The target is a bacterial DUF1330 domain-containing protein.

Target sequence: MPKGYIVAMYREVKDPKRLAAYAELAGQAIKEAGAKILVRGGRVKALESAVEERTVILEFPSFDAALEYFEGPSYQKALAALGEGAVVRELRAVEGVD

Starting antibody Fv: VH: QVQLQESGPGLVKPSETLSLTCTVSGGSIDSDNDFWGWIRQPPGKGLEWIGSILGKELPIYNPSLKSRVTISVDTSKNQFSLKMNSMTAADTAVYYCARNDVIEFPPYPWGFYTVFSYWGQGTLVTVSS VL: QSALTQPPSVSGAPGQRVAISCTGSSANIVANNDVHWYQQLPRTAPKLLIYGNDERPSGVPDRFSGSQSGTSASLVITGLQPEDEADYFCQSQDDFGIPGVFGTGTKVTVL

Computed backbone of the complex, before any changes:
Amino acid sequence: MPKGYIVAMYREVKDPKRLAAYAELAGQAIKEAGAKILVRGGRVKALESAVEERTVILEFPSFDAALEYFEGPSYQKALAALGEGAVVRELRAVEGVD
Amino acid sequence: QVQLQESGPGLVKPSETLSLTCTVSGGSIDSDNDFWGWIRQPPGKGLEWIGSILGKELPIYNPSLKSRVTISVDTSKNQFSLKMNSMTAADTAVYYCARNDVIEFPPYPWGFYTVFSYWGQGTLVTVSS
Amino acid sequence: QSALTQPPSVSGAPGQRVAISCTGSSANIVANNDVHWYQQLPRTAPKLLIYGNDERPSGVPDRFSGSQSGTSASLVITGLQPEDEADYFCQSQDDFGIPGVFGTGTKVTVL
């Protein structure tokens, strides 16, 4: 079964305290979902048209598991802690290969 | 500057519920968006994080305790509280309240730490018949 | 499995150097997460001593230093003084960023 991925590419962090609170709550949701953290806030180099900002990549047992994590009550608590306007980011769920 | 003080009973009977309150002074619970936490230390042993709360409604609990722990905030009194059900002798400990701070660090702007910067003095809770 | 392992005790004479290790039961806890250190003097609450592996808060003497290498973090005390006799705890996050992974604690005895 192909893995599922959530990719977050940040463009701006306006409120680092809110992001930290979100990250702690999201960590609990990630663990509950059985996800693997592949990338979380490490070093970034812009190679082409990118913004050098926080990047997160999560791996899930399936694409549907990634969607269930995003829609689940634990992750939605993390989103509430983040609040509106704390960050500007692009977030997607993606199905992997084989 | 920010000070925390625990209050509550020092003695709890087995199977009963512990209820502790932490009063915050020199700062406001709802104005700083910080985490407010409870940590315990059994006599002569190490530290165990019980849980923390962001704002009024966003608790995070230690998974090993979460079935019997509730943390709440009363912003009008500038207090936060711990309730722990089904106490046993193994729960005898000094209970600390603390503030979690977020500290940014320089290598890149999205880097930060969360640490327990301010602690209450601690209160001994004994679970005994 | 989630605990950080420290030696139970270390000792040194005044003026000597002591070091305290902090090792995760999973290599990823220390290697992927920064380590913080707390000093707990007898009958007092813990106090933040080092954060982010090697940063000292204001008021902490420079004889306290921290480092991280691979799967282990270390707190070093140089010029050991009688007031350094205390318990020392490392702290980090688990692999998922959930806080409150504390080390087992190390008692420093000044001889």

However plausible they look, the structures and binding effects described here are all predictions, not measurements.

The predicted effect of heavy-chain E104F with light-chain F96S (numbering each chain sequentially) is unfavorable. In the starting parent sequence, heavy-chain Glu104 rests on target Pro16, and light-chain Phe96 covers target Gly27, Ile30 and Lys31. The variant has no reliable pose. Serine probably cannot replace the ring's nonpolar surface, though either edit could be responsible.

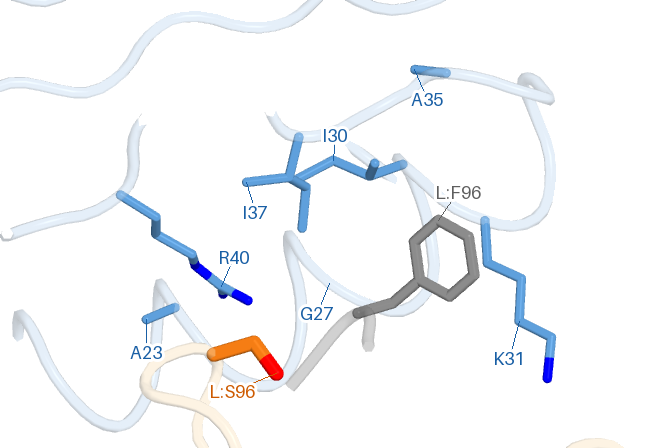
Light-chain F96S on the parent's pose, with the old side chain gray, the new one orange, and target residues, including Gly27, Ile30 and Lys31, blue. Each close-up shows one of several predicted models, with close polar atoms joined by dashes; the text follows the consensus of the predictions, so the two can differ.

Heavy-chain F35Y/L58I with light-chain Q93L/I98T, versus the parent sequence: predicted binding is about the same. Heavy-chain Tyr35 gains a hydrogen bond to the backbone of target Ala21, but packing against target Glu24, Leu25 and Gln28 thins out. Gains and losses may cancel, and the edits are not kept.

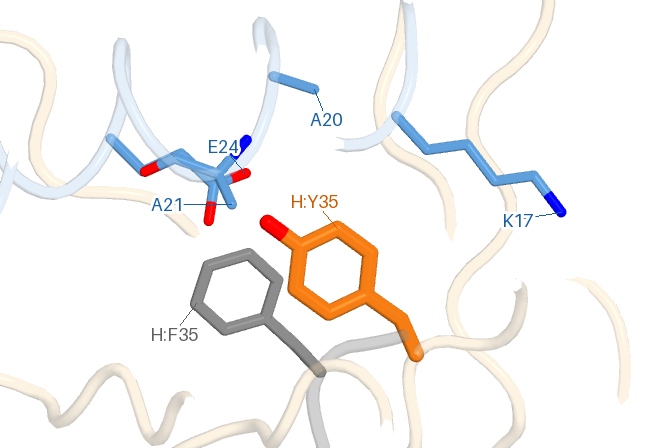
Heavy-chain F35Y beside target Lys17, Ala20, Ala21 and Glu24.

Introduce heavy-chain D34V/Y61T/T114A with light-chain D94Y, and you get a decline in predicted binding. The two aspartates formed salt bridges with target Lys17 and Lys31, while heavy-chain Thr114 hydrogen-bonded to target Glu24. Removing these polar partners together may be why the variant cannot be placed with confidence.

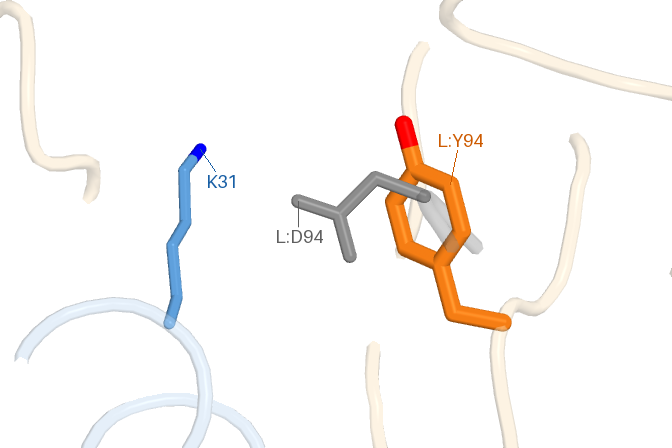
Light-chain D94Y on the parent's pose, beside target Lys31.

The model estimates that heavy-chain L58I/F112Y boosts binding. Heavy-chain Ile58 keeps only target Ala81 from leucine's contacts, and the ring at heavy-chain 112 shifts from target Leu19 and Ala20 to Pro16. The backbone of heavy-chain Tyr61 also gains a hydrogen bond to target Gln28. The benefit may come from this resettling, and both edits enter the parent sequence.

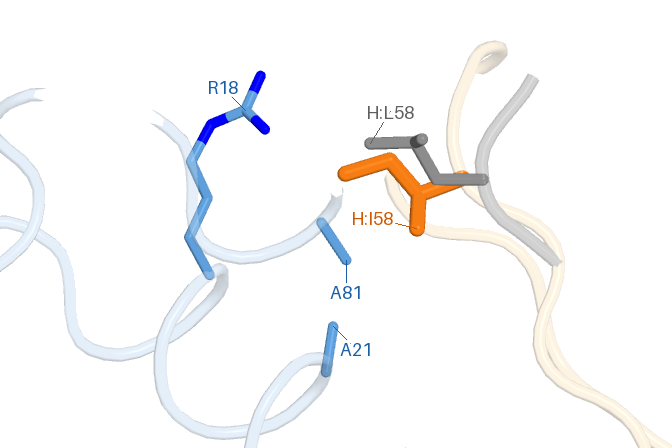
Heavy-chain L58I near target Arg18, Ala21 and Ala81, with the parent overlaid on the new pose.

According to the prediction, the heavy-chain Y112D/T114D variant binds worse than the parent sequence. The old side chains lay against target Pro16 and just within reach of Ala20. No dependable pose emerges, but putting carboxylates beside these nonpolar residues would probably cost hydration with little in return.

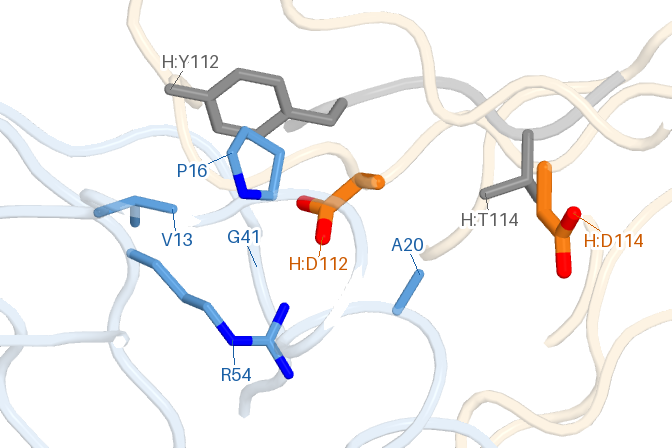
Heavy-chain Y112D/T114D on the parent's pose, near target Pro16, Ala20 and Arg54.

For heavy-chain D32E/G111N with light-chain I98S/G100Q, the computed effect on binding is favorable. Both glycines lacked steady contacts, whereas heavy-chain Asn111 hydrogen-bonds to the backbone of target Gly41, and light-chain Gln100 to target Glu24. Light-chain Ser98 trades packing on target Ala20 for a hydrogen bond to Gln28, while heavy-chain Glu32 has no lasting partner. The new hydrogen bonds are the likeliest explanation, and all four edits carry forward.

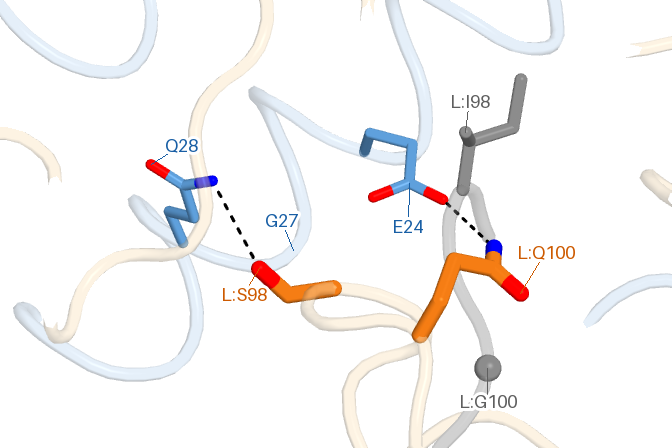
Light-chain I98S/G100Q near target Glu24, Gly27 and Gln28, with the parent overlaid on the new pose.

Set the light-chain F96D/G97Q variant against the parent sequence, and its predicted binding is weaker. Light-chain Phe96 covered target Gly27, Ile30 and Lys31 and bonded through its backbone to Arg40. Both new residues merely graze target Lys31, suggesting that a negative charge near that lysine is a poor substitute for aromatic packing.

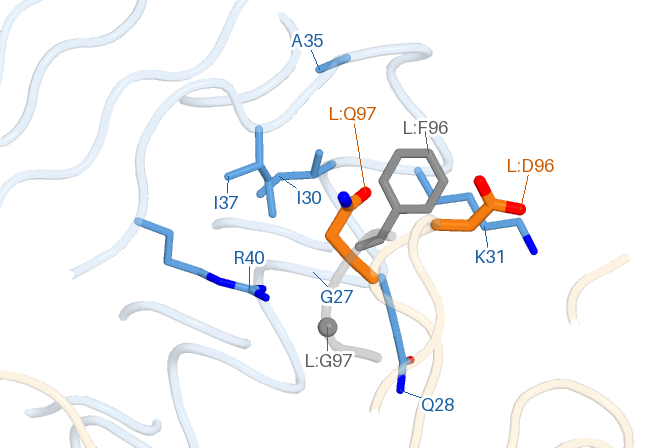
Light-chain F96D/G97Q near target Ile30, Lys31 and Arg40, with the parent overlaid on the new pose.

Introduce heavy-chain I60L/Y108R, and predicted binding improves. Heavy-chain Leu60 touches target Ala21, Glu24 and Leu25 just as isoleucine did. Heavy-chain Arg108 gives up tyrosine's contacts with target Gly42 and Arg43, while heavy-chain Trp110 picks up that glycine. These contacts do not clearly explain the gain, but both edits stay.

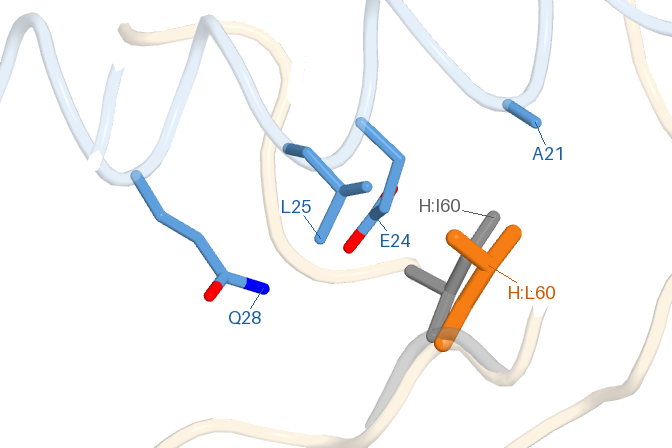
Heavy-chain I60L beside target Ala21, Glu24, Leu25 and Gln28.

By the model's estimate, heavy-chain L54Y/L60Y diminishes binding. Heavy-chain position 54 moves from target Lys17 and Arg18 to Ala21 and Ala81. Heavy-chain Tyr60 adds a hydrogen bond to target Glu24, but heavy-chain Asn33 loses its backbone bond to target Lys17. The larger rings may nudge the binder out of position.

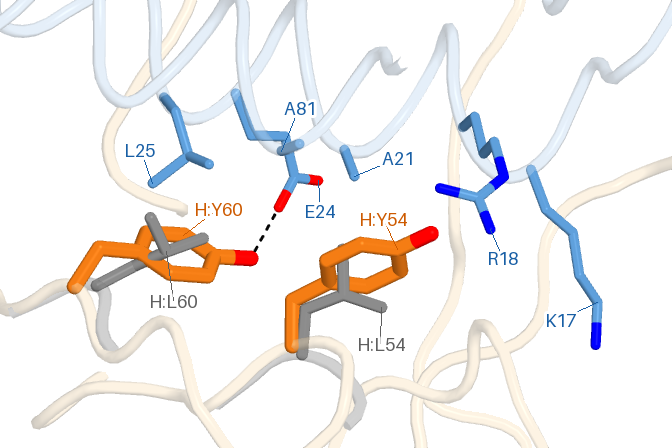
Heavy-chain L54Y/L60Y near target Lys17, Ala21 and Glu24, with the parent overlaid on the new pose.

The variant combining heavy-chain L54A/V102E/W110T with light-chain F96E is predicted to bind far worse than the parent sequence. Heavy-chain Trp110 spanned target Gly42, Arg43, Val44, Glu52 and Glu53, and the other replaced residues covered patches around target Lys17 and Ile30. Stripping so much hydrophobic surface at once probably explains the lack of a credible pose.

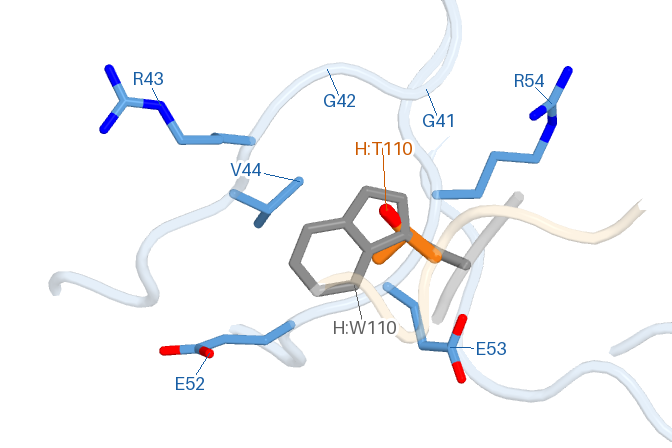
Heavy-chain W110T beside target Gly42, Arg43, Val44, Glu52 and Glu53.

The predicted effect of heavy-chain V102A with light-chain N33E is strongly unfavorable. Heavy-chain Ala102 still touches target Lys17 but no longer reaches Pro16. Light-chain Glu33 turns a hydrogen bond with target Arg40 into a salt bridge, while heavy-chain contacts with target Ala21, Glu24 and Gln28 drop away. Lost packing may outweigh the new charge pair, though neither edit is tested alone.

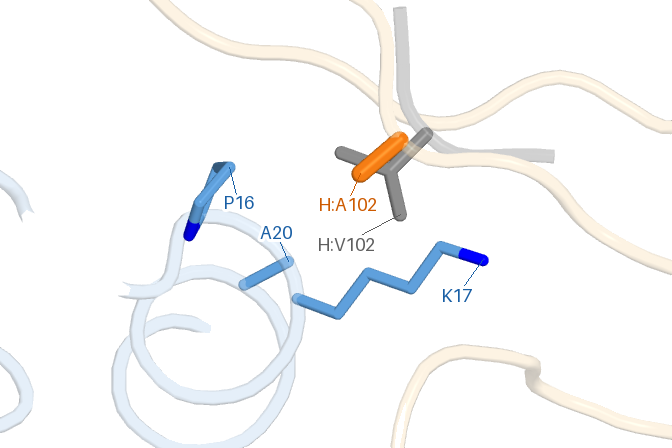
Heavy-chain V102A beside target Pro16, Lys17 and Ala20.

Heavy-chain D34W with light-chain D95E/G97R/S98L, versus the parent sequence: the variant's modelled binding is much weaker. Light-chain Leu98 lacks the hydroxyl of serine, which hydrogen-bonded to target Glu24 and Gln28, and light-chain Arg97 brings positive charge close to target Lys31. Both changes plausibly hurt, despite heavy-chain Trp34 settling against target Lys17.

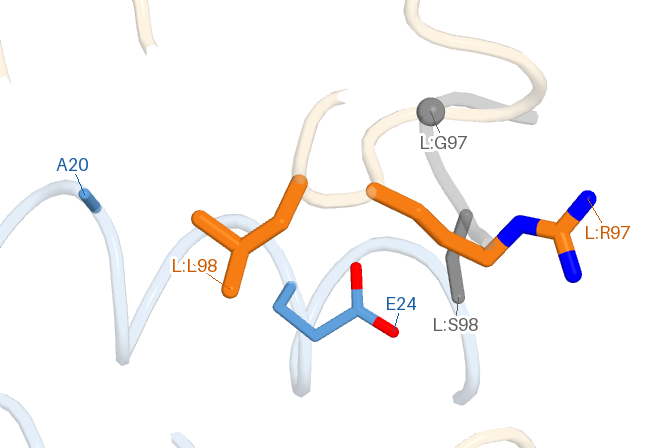
Light-chain G97R/S98L near target Ala20 and Glu24, with the parent overlaid on the new pose.

Introduce heavy-chain L60Y/Y61F/N111F with light-chain P99S, and you get a steep decline in predicted binding. Heavy-chain Phe111 touches target Gly41 but cannot reproduce asparagine's hydrogen bonds to that residue and Arg54. Heavy-chain position 61 also loses its backbone bond to target Gln28. Heavy-chain Tyr60 again bonds to target Glu24, apparently without making up the difference.

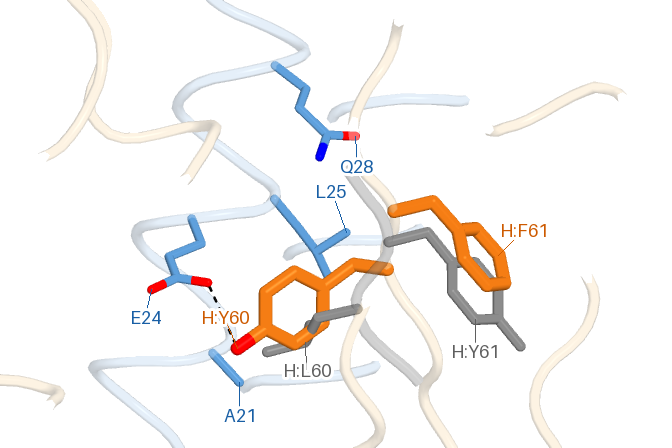
Heavy-chain L60Y/Y61F beside target Ala21, Glu24, Leu25 and Gln28.

The model estimates that light-chain S98N/P99R strengthens binding. Light-chain Asn98 retains contact with target Gly27 and a hydrogen bond to Gln28, but lets go of Glu24. Light-chain Arg99 finds no steady partner. The gain may be indirect, since heavy-chain Tyr112 now meets target Ala20 and Arg54, and light-chain Phe96 regains target Gly27. Both edits join the parent sequence.

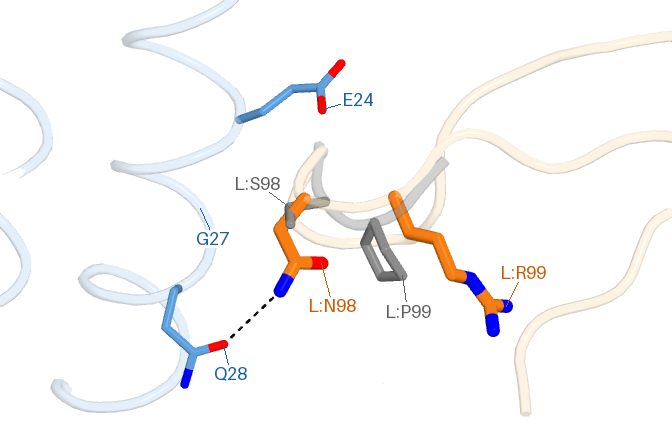
Light-chain S98N/P99R beside target Glu24, Gly27 and Gln28.

According to the prediction, heavy-chain N33D/I58L/E104V with light-chain G97A binds worse than the parent sequence. Heavy-chain Asn33 bonded through its backbone to target Lys17, whereas aspartate there sits close to the like charge of target Asp15. Heavy-chain Leu54 also slips off target Lys17 and Arg18. Repulsion is a plausible cause, though the other edits may contribute.

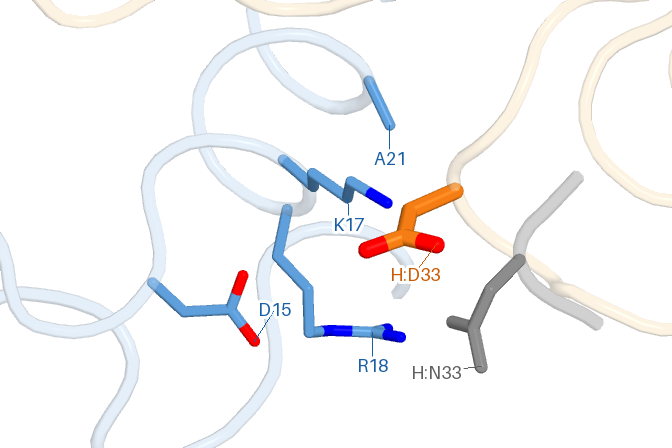
Heavy-chain N33D near target Asp15, Lys17 and Arg18, with the parent overlaid on the new pose.

The best design therefore carries heavy-chain D32E/L58I/I60L/Y108R/G111N/F112Y and light-chain I98N/P99R/G100Q. It is predicted to bind far better than the starting antibody, with a confidently modelled interface.

Final sequence: VH: QVQLQESGPGLVKPSETLSLTCTVSGGSIDSENDFWGWIRQPPGKGLEWIGSILGKEIPLYNPSLKSRVTISVDTSKNQFSLKMNSMTAADTAVYYCARNDVIEFPPRPWNYYTVFSYWGQGTLVTVSS VL: QSALTQPPSVSGAPGQRVAISCTGSSANIVANNDVHWYQQLPRTAPKLLIYGNDERPSGVPDRFSGSQSGTSASLVITGLQPEDEADYFCQSQDDFGNRQVFGTGTKVTVL

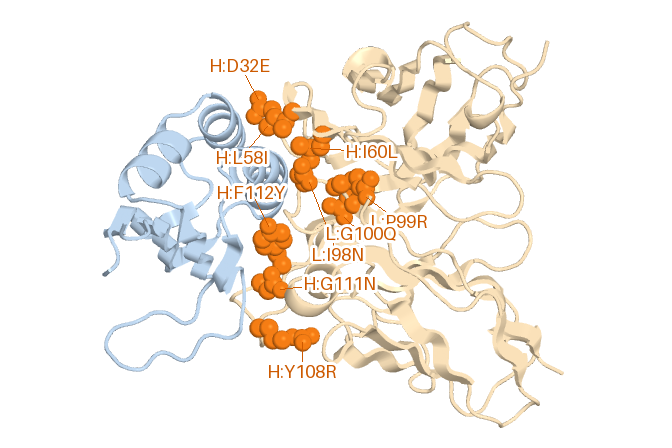
The whole final complex, with the target pale blue, the binder pale orange, and side chains that differ from the start as orange spheres.

Against this target, the predictions favor hydrophobic anchors surrounded by neutral hydrogen-bonding groups. The aromatic anchors are light-chain Phe96 on target Gly27, Ile30 and Lys31, heavy-chain Trp110 on target Gly42 through Val44 and Glu53, and heavy-chain Tyr112 on target Leu19, Ala20 and Arg54. Along the target helix from Pro16 to Leu25, medium-sized aliphatic side chains are preferred at heavy-chain 54, 60 and 102. Amides suit the polar partners: heavy-chain Asn111 pairs with target Arg54, and light-chain Asn33, Asn98 and Gln100 with target Arg40, Gln28 and Glu24, respectively.

The predictions disfavor swapping the anchors for small or acidic residues, placing tyrosine at heavy-chain 60, and trading the hydrogen bonds at heavy-chain 111 or light-chain 98 for nonpolar bulk. They also argue against negative charge near target Asp15 and positive charge near target Lys31. Because every variant combines edits, each preference is an inference, but the most consistent pattern favors adding hydrogen bonds while leaving the anchors in place.